Scientist: The target is a peroxiredoxin from Candidatus Poseidoniales: MANDRTIVRLSESIGNRVVLAFYPAAFTGVCTKEMCTFTDSMTRLEVAEAEIFGISVDSIFANAAFSDANELGFPLLSDTNREATEAYGIAIPFVMPGYIASQRAIFVIDPNGIIGYSWVADNPGQEPDYDAVIAYCES

The starting binder is a nanobody, numbered sequentially rather than by an antibody scheme: EVQLVESGGGLVQAGGSLRLSCAASGSIFRRNYMGWYRQAPGKQRVVVASINSKGTAYYSNSVKGRFTISRDNAKNTVYLQMNSLKPEDTAVYYCWLRNRGPPKYWGQGTQVTVSS

Where do they meet?

Colleague: The target site spans helical residues T39, D40, M42, T43, E46, V47, A64, S67 and D68, strand residue E51, and loop residues E49, E71 to F74, and P75. It mixes acidic and nonpolar side chains. Every structure and outcome here is computed rather than measured.

Scientist: Binder R98, in CDR3, forms salt bridges with target E46 and E51. What does R98->Y do to affinity?

Colleague: It sharply reduces predicted affinity, and the mutant cannot be placed reliably on the target. A bulky, neutral ring probably fits poorly beside those carboxylates.

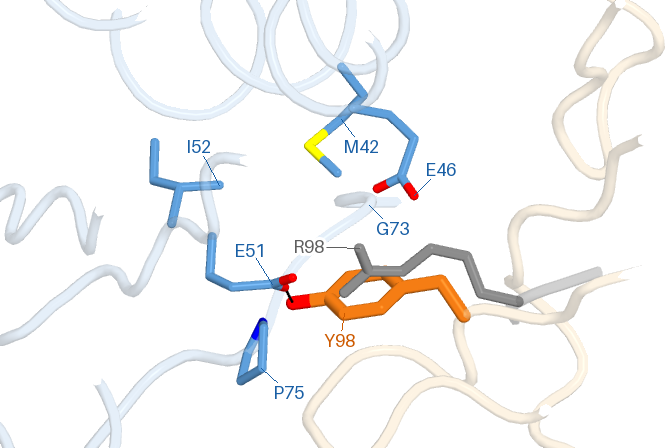
Binder R98->Y near target E46 and E51, with the old side chain gray, the new one orange and target residues blue. The close-ups each come from a single predicted structure, whose polar contacts are dashed; the text goes by what most predictions agree on, which may be fewer bonds.

Scientist: Binder Y58, in CDR2, rests against target T43, R44 and V47. What would you expect from Y58->V?

Colleague: Weaker binding, likely. The modelled pose is too uncertain to show why.

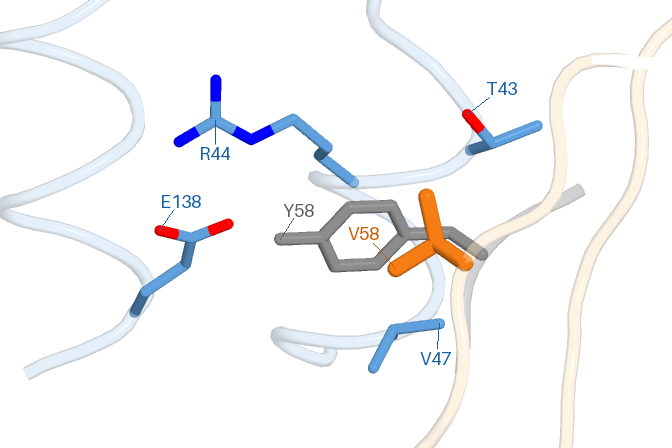
Binder Y58->V with target T43, R44 and V47.

Scientist: Take Y58->F, R98->K and P102->V together. Y58 and R98 have the contacts just described, and P102 in CDR3 grazes target E51 and P75. Is this an improvement on the parent sequence?

Colleague: No, it is predicted to be a large step backward, with no dependable pose. Lysine keeps the charge and phenylalanine the ring, but no single mutation can be blamed.

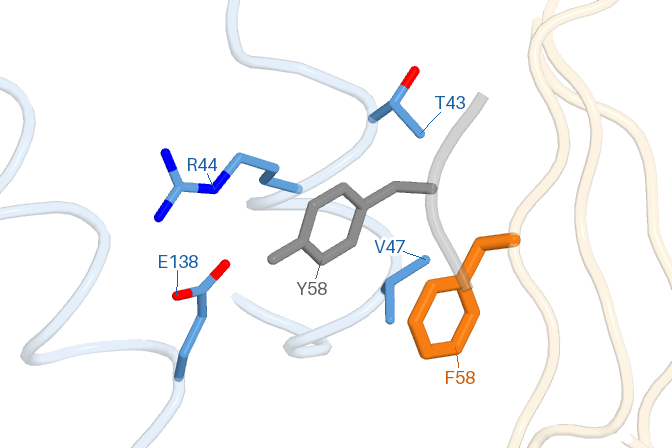
Binder Y58->F with target T43, R44 and V47.

Scientist: Binder P103, in CDR3, has no lasting target contact. How does P103->L affect affinity?

Colleague: Predicted affinity drops steeply, again without a trustworthy pose. Contacts don't explain it, though proline restricts the backbone and may hold the loop in shape.

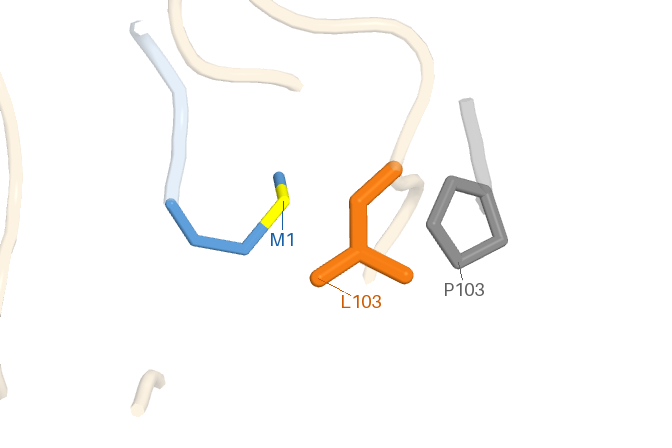
Binder P103->L with target M1.

Scientist: Binder S50, in CDR2, lies against target T43. What should I expect from S50->P?

Colleague: Stronger binding, probably. P50 reaches target T43, E46 and V47, and binder Y37 gains a hydrogen bond to E46, although binder V47 loses target E49 and binder N52 eases off T43. The compact, nonpolar ring seems to suit this helix face. P50 joins the parent sequence.

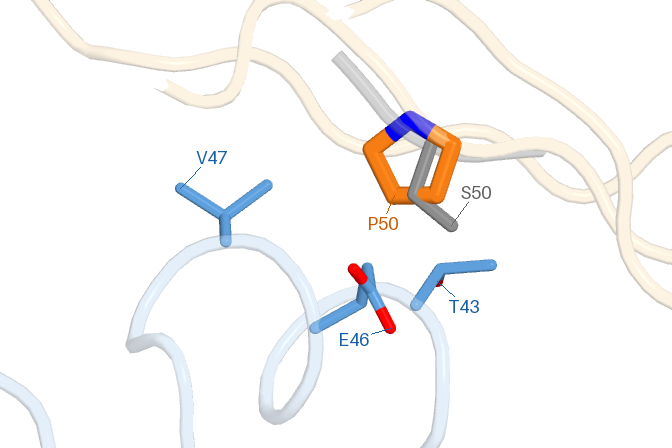
Binder S50->P with target T43, E46 and V47.

Scientist: Binder N52, also in CDR2, now only brushes target T43. Does N52->D improve on the parent sequence?

Colleague: Yes, it is a predicted improvement and carries forward. D52 still just brushes T43, but binder R31 gains contact with target T39, and binder R100 with target S67. Any benefit may be indirect, through how the loops sit.

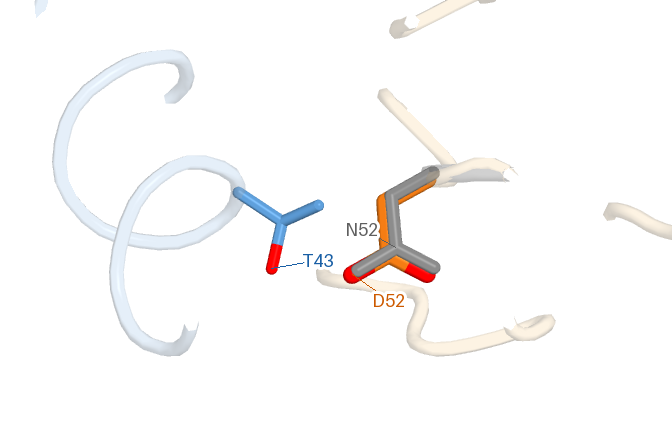
Binder N52->D with target T43.

Scientist: Binder Y58 still rests against target T43, R44 and V47. What does Y58->L do to affinity?

Colleague: It lowers it in the model. Leucine meets the same residues, while binder R100 loses its packing against target S67. Touching the same neighbors apparently doesn't guarantee the same fit.

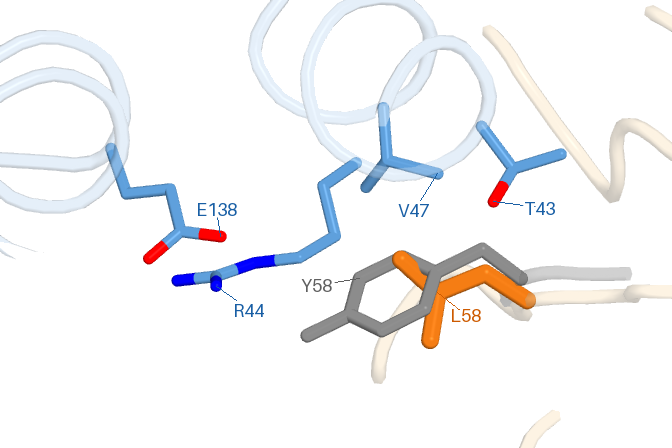
Binder Y58->L with target T43, R44 and V47.

Scientist: What would you expect from R31->K, A57->M and R100->I together? R31, in CDR1, touches target T39 and E71, pairs with D40 and hydrogen-bonds to the E71 backbone. A57, in CDR2, skims target T43. R100, in CDR3, lies along target S67, D68 and L72, with a salt bridge to D68 and hydrogen bonds to S67 and the L72 and F74 backbones.

Colleague: Expect much weaker binding. K31 keeps touching E71 but gives up D40, bonding instead to the S67 and L72 backbones. M57 finds no steady partner, and I100 only leans on F74 and P75. Binder R30 also loses its salt bridge to target E71, and binder Y37 its bond to E46. The lost charge pairs are a plausible cause, though the mutations can't be separated.

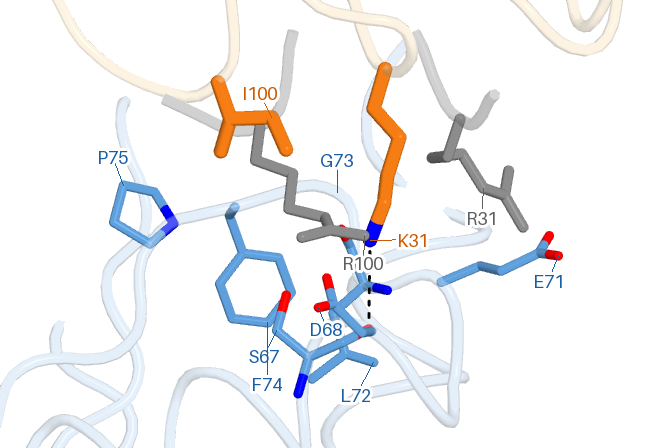
Binder R100->I and R31->K with target S67, D68, E71, L72 and F74.

Scientist: Is Y58->I, at that same contact with target T43, R44 and V47, an improvement?

Colleague: No, the prediction is far worse. Isoleucine keeps those neighbors, and binder K54 even gains a salt bridge to target D40, so the contacts don't account for the drop. Branched side chains may sit awkwardly here.

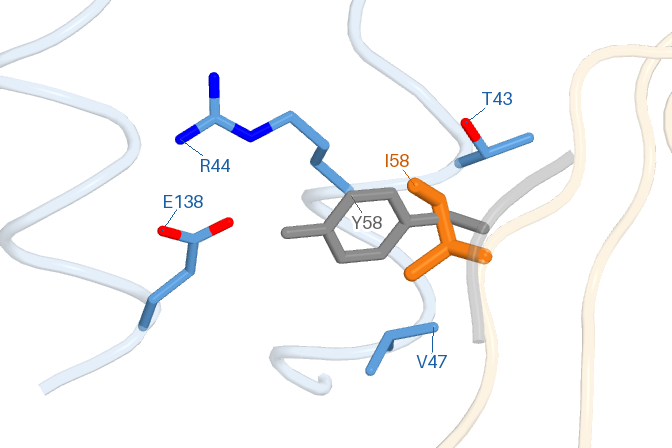
Binder Y58->I with target T43, R44 and V47.

Scientist: Binder R100 holds target S67, D68, L72 and F74. What does R100->S alone do to affinity?

Colleague: It reduces computed affinity. Serine only skims target G73, F74 and P75. Binder R31 switches to target D68, abandoning T39 and D40, and binder Y33 loses its bond to the T39 backbone. Arginine's reach and charge probably matter, and isoleucine lacked them too.

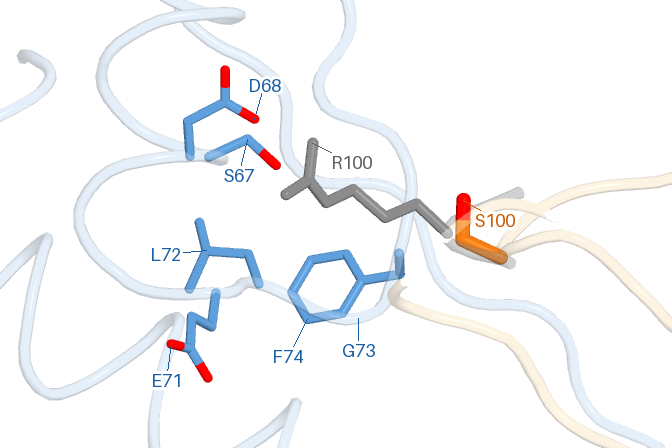
Binder R100->S with target S67, D68, L72, G73 and F74.

Scientist: Binder Y33, in CDR1, bonds to the target's T39 backbone and covers M42 and G73. In CDR3, W96 lies against target E46 and K104 forms a salt bridge with it. What would you expect from Y33->R, W96->L and K104->G?

Colleague: Expect roughly unchanged binding, so the parent sequence stays. L96 hardly reaches E46 and G104 has no stable contact, but R33 pairs with E46 while touching M42 and T43. The new charge may offset the losses.

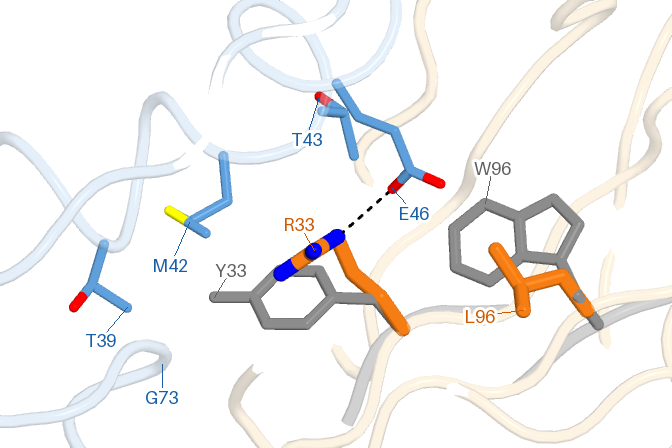
Binder Y33->R and W96->L with target T39, M42, T43, E46 and G73.

Scientist: Y58->G removes the side chain lying against target T43, R44 and V47. Does it improve on the parent sequence?

Colleague: Yes, a predicted improvement, and it is kept. G58 only grazes T43 and V47, but binder Y37 and V47 now meet target E49, and binder D52 settles against T43. Y37 gives up its bond to target E46. Since valine, leucine and isoleucine all fared worse than tyrosine, smaller isn't simply better. Glycine may offer backbone freedom, or room for neighbors to approach.

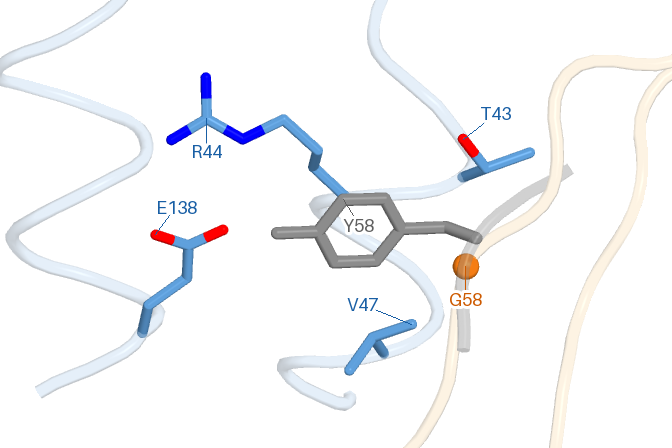
Binder Y58->G with target T43, R44 and V47.

Scientist: Binder P50 sits against target T43, E46 and V47. What does P50->T do to affinity?

Colleague: Predicted affinity falls. Threonine keeps T43 and E46 but misses V47, as serine did. That suggests proline's nonpolar contact with the target valine is useful.

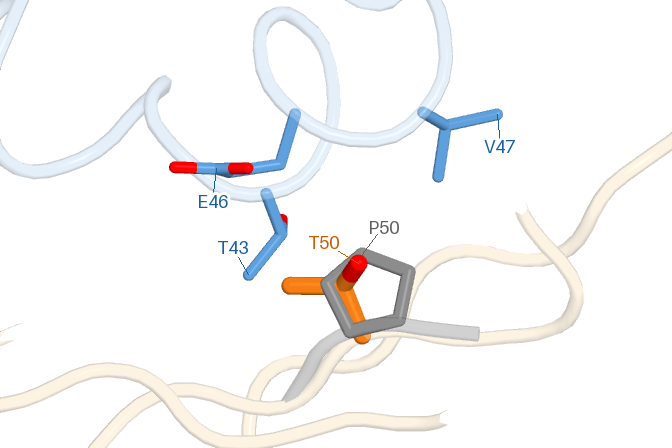
Binder P50->T with target T43, E46 and V47.

Scientist: Binder Y59, in CDR2, makes glancing contact with target V47. What should I expect from Y59->F?

Colleague: About the same binding, probably. Phenylalanine makes the same light contact, so the hydroxyl seems to add little. The parent sequence keeps tyrosine.

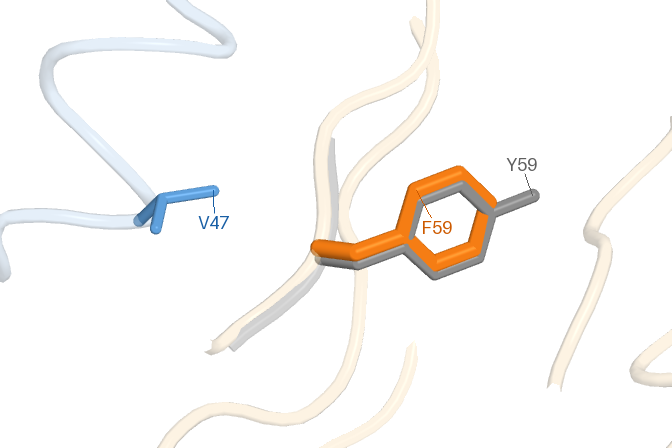
Binder Y59->F with target V47.

Scientist: In this parent sequence, binder R98 pairs only with target E46. Is R98->N an improvement?

Colleague: No, it is predicted to be roughly equal, and R98 stays. Asparagine hydrogen-bonds to E46, so a small polar group may suffice where tyrosine did badly, although that was in a different parent sequence.

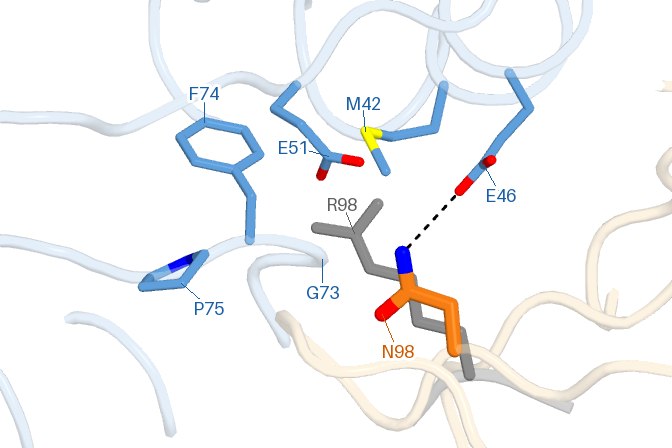
Binder R98->N with target M42, E46 and E51.

Scientist: Binder I51, in CDR2, is only lightly in contact with target T43. What does I51->S do to affinity?

Colleague: It leaves predicted affinity about the same and isn't kept. Serine is just as marginal at T43. Binder T56 gains contact with T43 while binder K54 loses target D40, changes that may cancel.

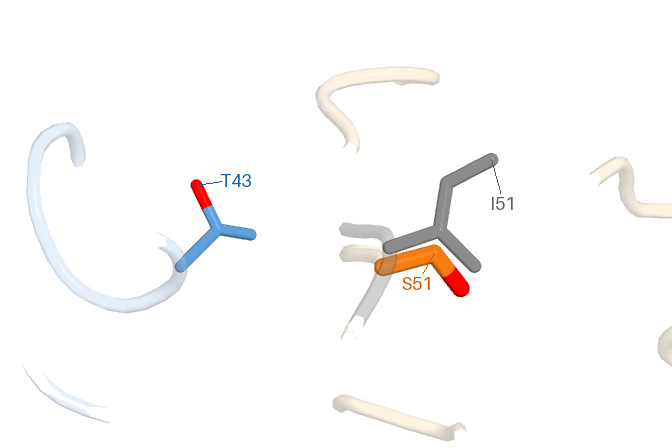
Binder I51->S with target T43.

Scientist: Binder Y33 still bonds to the target's T39 backbone and covers M42 and G73. In CDR3, G101 skims target G73 and P75, and P102 rests on P75. What would you expect from Y33->W, G101->R and P102->Y?

Colleague: Stronger binding, probably, and all three are kept. W33 spreads across T39, M42 and G73. R101 pairs with D68, hydrogen-bonds to S67 and the L72 backbone, and lies against F74, while Y102 has no lasting contact. Binder R100 cedes its S67 bond and gains target E71, and binder R98 gains M42, while binder D52 loses its packing against T43. A broader ring and another arginine beside D68 could both help, but neither is isolated.

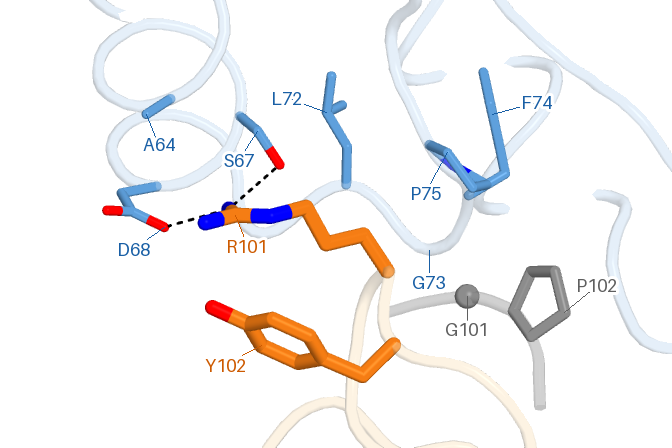
Binder G101->R and P102->Y with target S67, D68, L72, F74 and P75.

Scientist: Which design is best overall?

Colleague: That last mutant, carrying Y33->W, S50->P, N52->D, Y58->G, G101->R and P102->Y. It has a confidently modelled interface and is predicted to bind far better than the starting nanobody: EVQLVESGGGLVQAGGSLRLSCAASGSIFRRNWMGWYRQAPGKQRVVVAPIDSKGTAGYSNSVKGRFTISRDNAKNTVYLQMNSLKPEDTAVYYCWLRNRRYPKYWGQGTQVTVSS

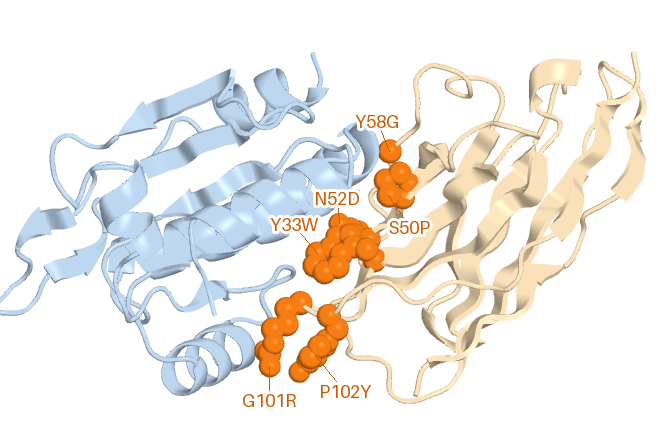
The final complex, with the target pale blue, the binder pale orange and side chains that differ from the start as orange spheres.

Scientist: So what does this target want from a binder?

Colleague: The predictions favor positive side chains facing its acidic residues: binder R30 at target E71, R31 at D40, R100 and R101 at D68, and R98 and K104 at E46, with R98 also reaching E51. Of these, R100 has the clearest individual support, while position 98 tolerates asparagine.

They also favor close nonpolar contact: binder P50 against target T43, E46 and V47, and, on less direct evidence, W33 over M42 and G73. Binder W96 lies against target E46, and framework Y37 and V47 meet target E49. Aspartate is preferred over asparagine at binder position 52, and glycine does best among the residues tried at 58.

The predictions argue against branched side chains at binder position 58, tyrosine at 98, serine at 100, threonine at 50, and leucine in place of P103, even though that proline has no steady contact with the target.